Q: A glutamine near the end of the bacterial competence protein TfoX offers its amide side chain to a nanobody's CDR2 loop. These are the sequences, with the nanobody numbered sequentially rather than by an antibody scheme.

Target: MKNLGPKSREWLASVGVHSWDDVARLGVVETYKMVKEAYPEKVTLNMLYGLQAGLLEIPWNELPQDIKDELKRQVEEM

Starting binder: QVKLQESGGGLVQPGGSLRLSCASSVPLYRLLSMGWYRQAPGKQRELVAGILLGRSLTYADSVKGRFTISRDDAKNTVFLQMNSLTTEDTAVYYCNAELLRNSGEYDYWGQGTQVTVSS

In silico complex, binder last:
């Protein structure tokens, strides 16, 4: 999984997520919640933004703020 | 480049139903949003329904409760189920997709499909 750090890849792997295809199948918000539940003190909103940016094929630090806000809303609705 | 191909338009009586389809040349998860717009003669193009980030739905007030947007990720296809149609729904319906790049947002449009609601 390109564009993710080694710790993020390790945490995702521990919940069965090994590829961007896995993220696409599960959904960004769903994947984030799985890994956040497994590592609640380690996983931050940067993981949420990184997952979404990875699927969109842009750098995570270039994700617009209104898109970040919408992702947070989607997490809260689940 | 994203290519969008629409289908399902036609002639229907008031109270009838139609289902529009829009096939995308790329997986839907690569797109920021997808949606349906329509343009009636002499009017501006207006949003009918949209999906943002795969989950966030928007509907025009005039179609709420009658129209449903949905998607099938395995088929790279978005649908618009249109029920309880009236003559006010007569328009050309366009599929739209937004793609986010570092340089900004890009819009892609289908060719349009005519929906005519008439007795």
């Amino acid at each position: 999984m390109k564009n993710l750090g080694p710790k993020s890849r390790e945490w995702l792997a521990s919940v069965g997520v090994h590829s961007w295809d896995d993220v696409a199948r599960l959904g960004v918000v769903e994947t984030y919640k799985m890994v956040k539940e497994a590592y609640p003190e380690k996983v931050t909103l940067n993981m949420l933004y990184g997952l979404q940016a990875g699927l969109l094929e842009i750098p995570w630090n270039e994700l617009p703020q209104d898109i970040k806000d919408e992702l947070k809303r989607q997490v809260e609705e689940m | 480049q994203v290519k969008l191909q629409e289908s399902g338009g036609g002639l229907v009586q008031p109270g009838g139903s139609l289902r529009l389809s829009c096939a995308s040349s790329v997986p839907l998860y690569r797109l920021l949003s997808m949606g349906w717009y329509r343009q009636a003669p002499g009017k501006q193009r207006e949003l009918v329904a949209g999906i943002l980030l795969g989950r966030s739905l928007t509907y025009a007030d005039s179609v709420k409760g009658r129209f449903t947007i949905s998607r099938d990720d395995a088929k790279n296809t978005v649908f618009l189920q249109m029920n309880s149609l009236t003559t006010e729904d007569t328009a050309v319906y366009y599929c739209n997709a937004e793609l986010l790049r570092n340089s900004g947002e890009y819009d892609y449009w289908g060719q349009g499909t005519q929906v005519t609601v008439s007795s």

How do they meet?

A: Every structure and outcome here comes from computation, not from experiment. That glutamine, the target's Q74, lies in a helix and hydrogen-bonds to CDR2. CDR1 reaches the target's A24, L55, E57 and I67, while CDR3 rests on its I58, E62 and P64. Mutations are always in the binder, and each variant is compared with the parent sequence, the best design so far.

Q: What happens with Y29→Q and L52→F?

A: The variant comes out far behind in the prediction. In CDR1, tyrosine covers the target's A24 and L55, whereas polar glutamine reaches only A24. In CDR2, phenylalanine still lies against the target's E70 but loses the backbone hydrogen bond to Q74. Either loss could matter.

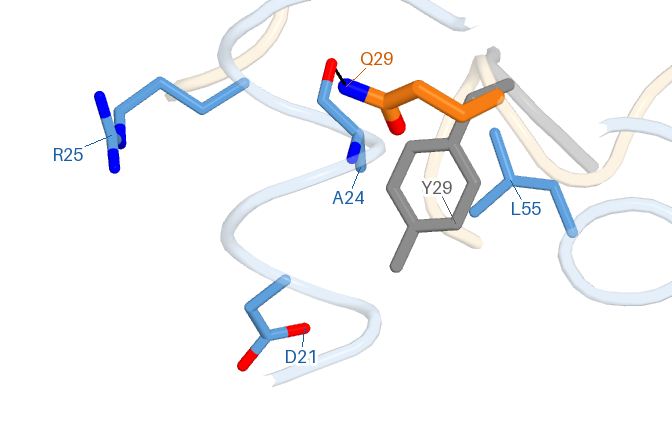
Y29→Q beside the target's A24 and L55, with the old side chain gray, the new one orange and target residues blue. Only one of the repeated predictions is pictured each time, with dashes for its possible hydrogen bonds; the description keeps to bonds found in a majority of the models.

Q: And S56→T with E105→Y?

A: This pair comes out ahead in the prediction and becomes the parent sequence. Threonine keeps serine's hydrogen bonds to the target's E70 and Q74 and, a methyl group larger, also nestles against E70. In CDR3, tyrosine reaches the target's P64, where glutamate had no lasting contact. The binder's R101 also gains a hydrogen bond to the target's L56 backbone and a salt bridge to E57. Removing a negative charge near this acidic surface may help too.

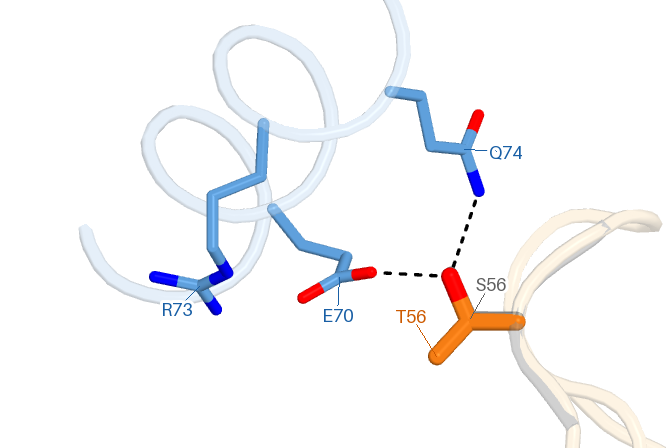
S56→T with the target's E70, R73 and Q74.

Q: How do Y29→V, L52→V and L100→I fare?

A: By the model, they make binding much less likely. Valine at 29 touches the target's A24 but misses L55, and valine at 52 keeps the bond to Q74 but leaves E70. Isoleucine retains leucine's contacts with the target's I58 and P64, yet the binder's R101 loses its hydrogen bond and salt bridge. The cost cannot be assigned to one mutation.

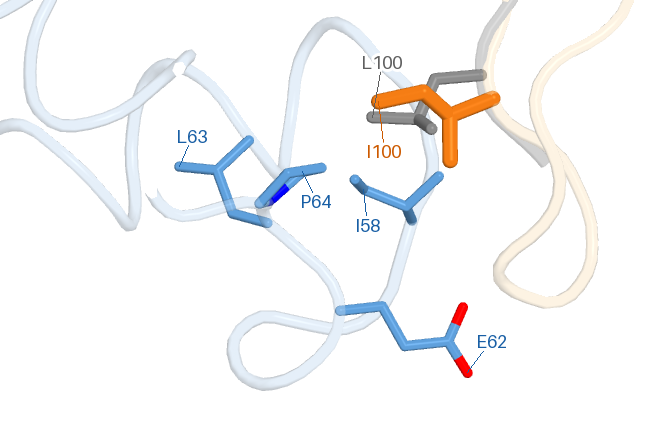
L100→I near the target's I58 and P64.

Q: What about L53→F, R101→L and Y105→F?

A: The prediction puts this variant far behind, with no reliable placement on the target. In the parent sequence, L53 sits among the target's Q52, I67, E70 and L71, where a rigid ring may not fit. The other mutations remove R101's charge and Y105's hydroxyl, so several causes are possible.

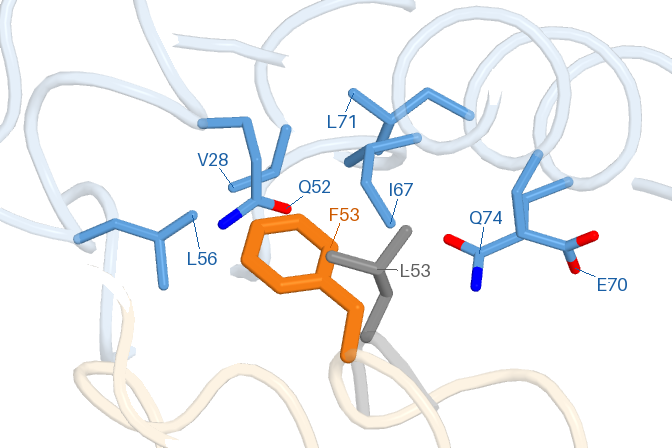
L53→F near the target's Q52, I67, E70 and L71, with the variant laid onto the earlier design's pose.

Q: Take Y29→M with R101→Y.

A: Binding is much less likely, by the model. Methionine preserves tyrosine's contacts with the target's A24 and L55. Tyrosine at 101, however, finds no steady partner, where arginine engaged the target's E57 and L56 backbone. That loss is the more visible explanation, though it is not isolated.

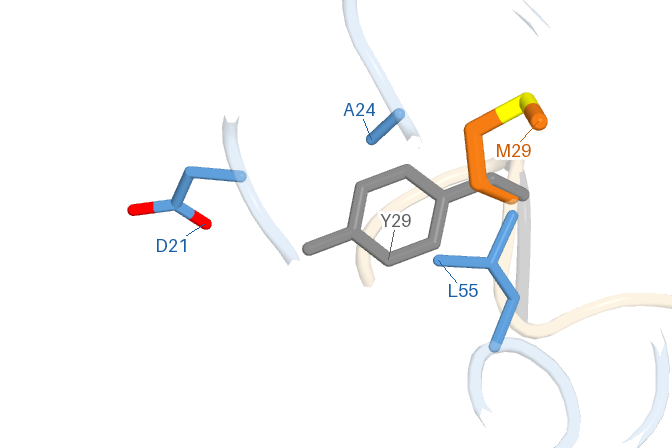
Y29→M beside the target's D21, A24 and L55.

Q: What do L52→Q and R55→L do?

A: They leave the design far behind in the prediction. Glutamine only grazes the target, giving up leucine's hold on E70 and Q74. The binder's R55 lies along the target's V29, Q74 and M78 and pairs its charge with E30. Leucine keeps V29 and Q74 but, shorter and neutral, loses M78 and the salt bridge.

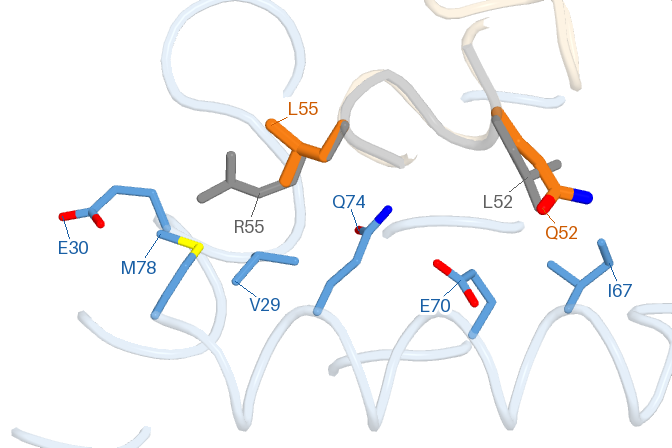
R55→L and L52→Q with the target's V29, E30, E70, Q74 and M78.

Q: And R30→G, T56→D and L100→K together?

A: The model makes this variant far less likely to bind and cannot settle on a pose. Glycine removes the side chain that pairs with the target's E57. Aspartate brings a negative charge to a position facing the target's E70, and lysine puts a charge where leucine meets nonpolar I58 and P64. Each is a plausible penalty.

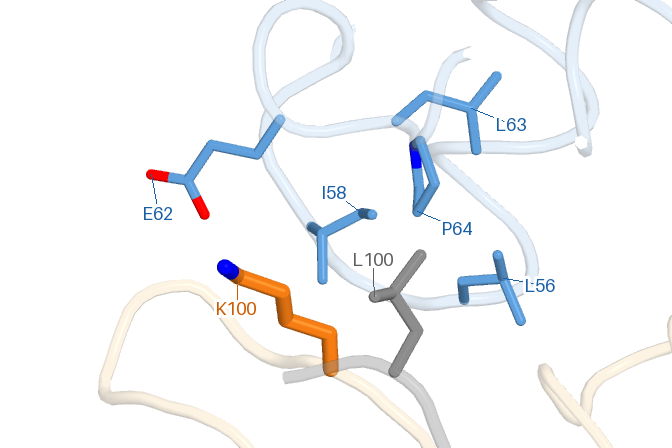
L100→K near the target's L56, I58 and P64.

Q: Where do R55→V and R101→G land?

A: Far behind the parent sequence, in the prediction. Valine touches only the target's Q74, losing V29, M78 and the salt bridge to E30. Glycine merely brushes the target's I58, with arginine's links to L56 and E57 gone. The binder's L52 also loses its bond to Q74. Reach and positive charge are probably both missed.

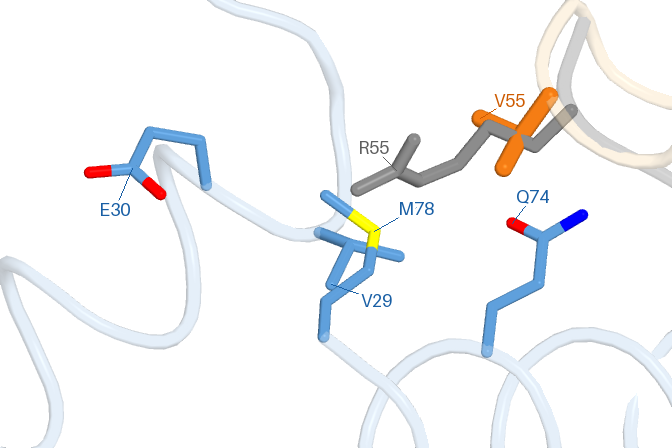
R55→V with the target's V29, E30, Q74 and M78.

Q: What of L52→N, L53→Y and Y105→W?

A: This variant is much less likely to bind, by the model, and its pose is uncertain. Both CDR2 leucines, which lie against the target's E70 and bond to Q74 through their backbones, are replaced, and a larger ring takes the position beside P64. No dependable new contacts show which change matters.

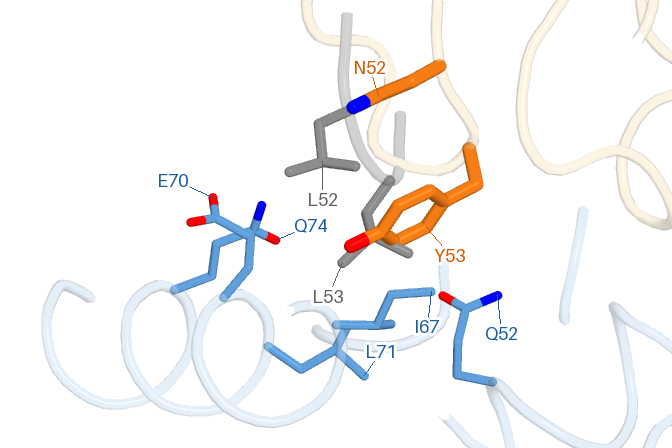
L53→Y and L52→N near the target's I67, E70, L71 and Q74.

Q: And L52→Y with L53→Y?

A: The pair falls far behind in the prediction, again without a trustworthy pose. Since only these leucines change, at least one seems important. Two bulky, hydroxyl-tipped rings may be too much for the surface around the target's I67, E70 and L71.

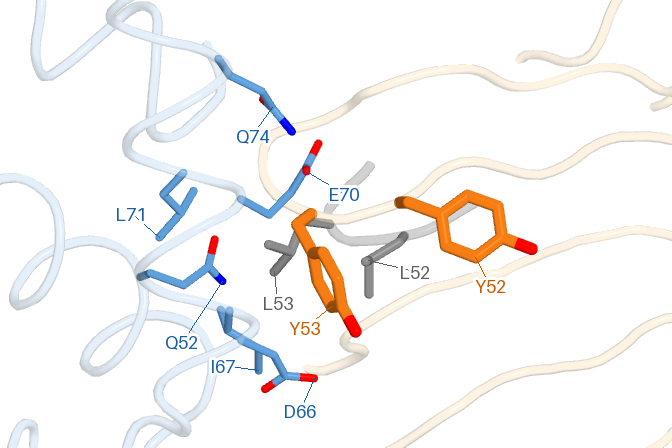
L53→Y and L52→Y near the target's Q52, I67, E70, L71 and Q74.

Q: How about Y29→V, L32→V and N102→R?

A: By the model, this variant is more likely to bind, and it becomes the parent sequence. Valine at 29 now touches both A24 and L55 on the target, so its earlier shortfall seems to depend on context. Valine at 32 keeps the target's I67 and adds L56. Arginine replaces asparagine's backbone hydrogen bond to the target's E62 with a salt bridge and also meets P59. These gains apparently outweigh losing the binder's R101 salt bridge and T56's packing against the target's E70.

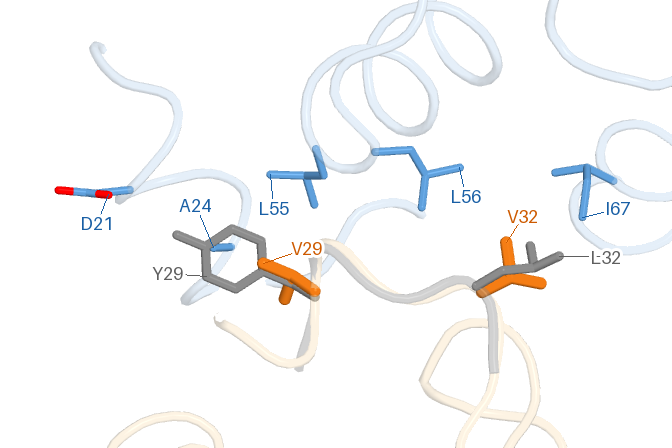
Y29→V and L32→V with the target's A24, L55, L56 and I67.

Q: What follows from R30→K and R101→Q?

A: The variant comes out behind in the prediction. Lysine keeps arginine's contact and salt bridge with the target's E57. Position 101 only skims E57 and I58 beforehand, and just I58 afterward. The contacts barely explain the drop, though losing a positive charge near acidic residues could contribute.

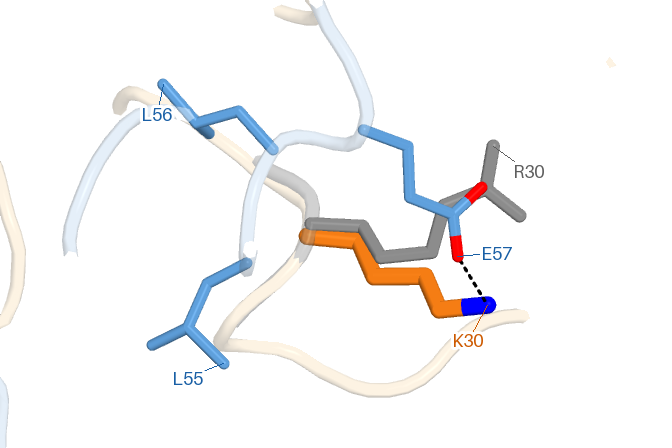
R30→K beside the target's L55, L56 and E57.

Q: And L100→F with G104→K?

A: The prediction puts this pair ahead, making it the new parent sequence. Phenylalanine covers the target's I58 and P64 as leucine did, perhaps more fully with its broad ring. Lysine, like glycine, makes no steady contact, but might help through charge or loop shape. The binder's R101 now rests on the target's I58 and Y105 on D66, while R102 lets go of P59 and E62. That salt bridge therefore looks dispensable.

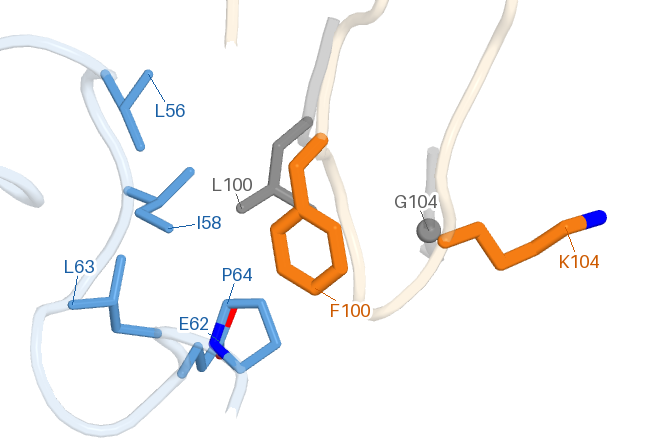
L100→F and G104→K near the target's I58, E62 and P64.

Q: What do T56→Y and F100→I give?

A: A variant far less likely to bind, by the model. Threonine hydrogen-bonds to the target's E70, R73 and Q74, whereas tyrosine only leans on Q74. Isoleucine still touches the target's I58 and P64. Elsewhere, the binder's V29, V32 and L52 lose contacts while R55 and R102 gain hydrogen bonds, suggesting a shifted fit that does not compensate.

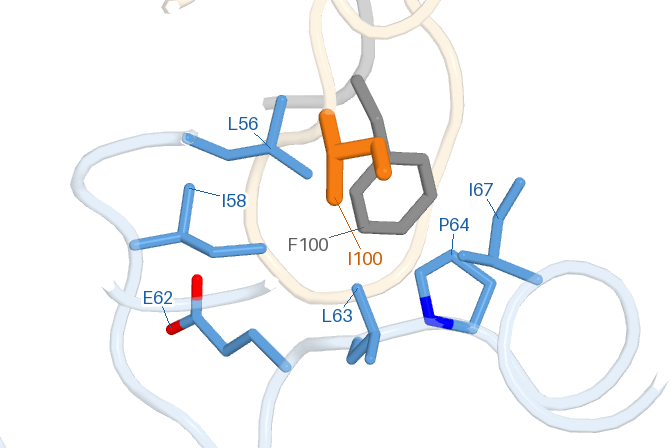
F100→I with the target's I58, P64 and I67.

Q: How do R101→M and Y105→H compare?

A: They come out behind in the prediction. Methionine holds no steady contact, where arginine bonds to the target's L56 backbone and rests on I58. Histidine scarcely reaches the target's D66, which tyrosine both lies against and hydrogen-bonds to. The binder's V32 also loses L56. Long side chains with hydrogen-bond donors at their tips seem to suit both positions.

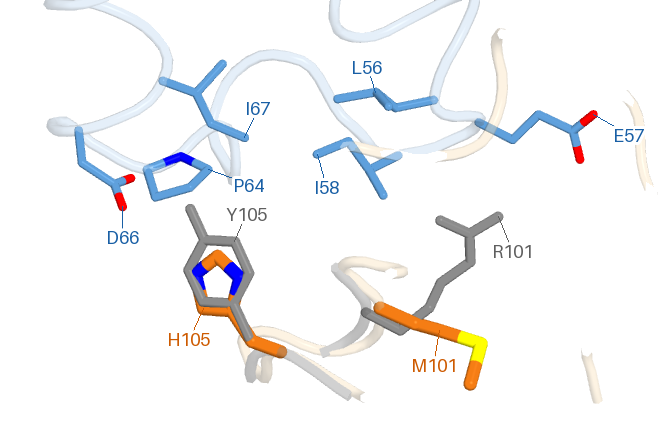
Y105→H and R101→M near the target's L56, I58 and D66.

Q: And V29→M with L52→I?

A: Binding is less likely, by the model. Methionine keeps the target's A24 and L55, and isoleucine keeps E70 and the backbone bond to Q74. The contacts do not explain the decline.

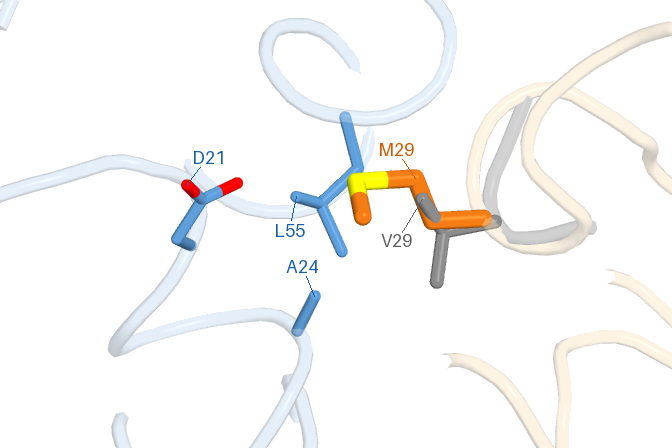
V29→M beside the target's D21, A24 and L55.

Q: Which design is best overall?

A: The one carrying Y29→V, L32→V, S56→T, L100→F, N102→R, G104→K and E105→Y. It comes out far ahead of the start in the prediction, with a confidently modelled interface.

Final binder: QVKLQESGGGLVQPGGSLRLSCASSVPLVRLVSMGWYRQAPGKQRELVAGILLGRTLTYADSVKGRFTISRDDAKNTVFLQMNSLTTEDTAVYYCNAELFRRSKYYDYWGQGTQVTVSS

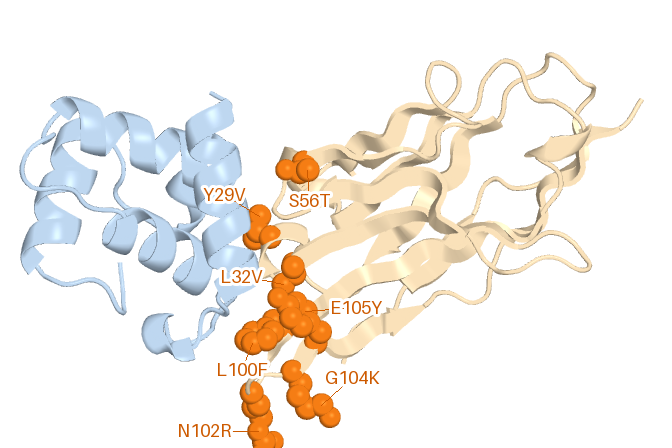
The final complex, with the target pale blue, the binder pale orange and side chains that differ from the start as orange spheres.

Q: What does this target want from a binder?

A: The predictions favor nonpolar side chains on its hydrophobic patches, though mutations always come in groups, so individual roles are inferred. Binder valines at 29 and 32 cover the target's A24, L55, L56 and I67, and F100 covers I58 and P64. In CDR2, leucines at 52 and 53 fit the helix carrying the target's E70 and L71, while a small hydroxyl side chain at 56 bonds to E70, R73 and Q74.

The predictions also favor binder arginines at 30, 55 and 101, facing the target's E57, E30 and L56 backbone respectively, and tyrosine at 105 against D66. They disfavor variants with aromatic rings at binder positions 52, 53 or 56, an acid at 56, a charge at 100, or neutral replacements for R55 and R101.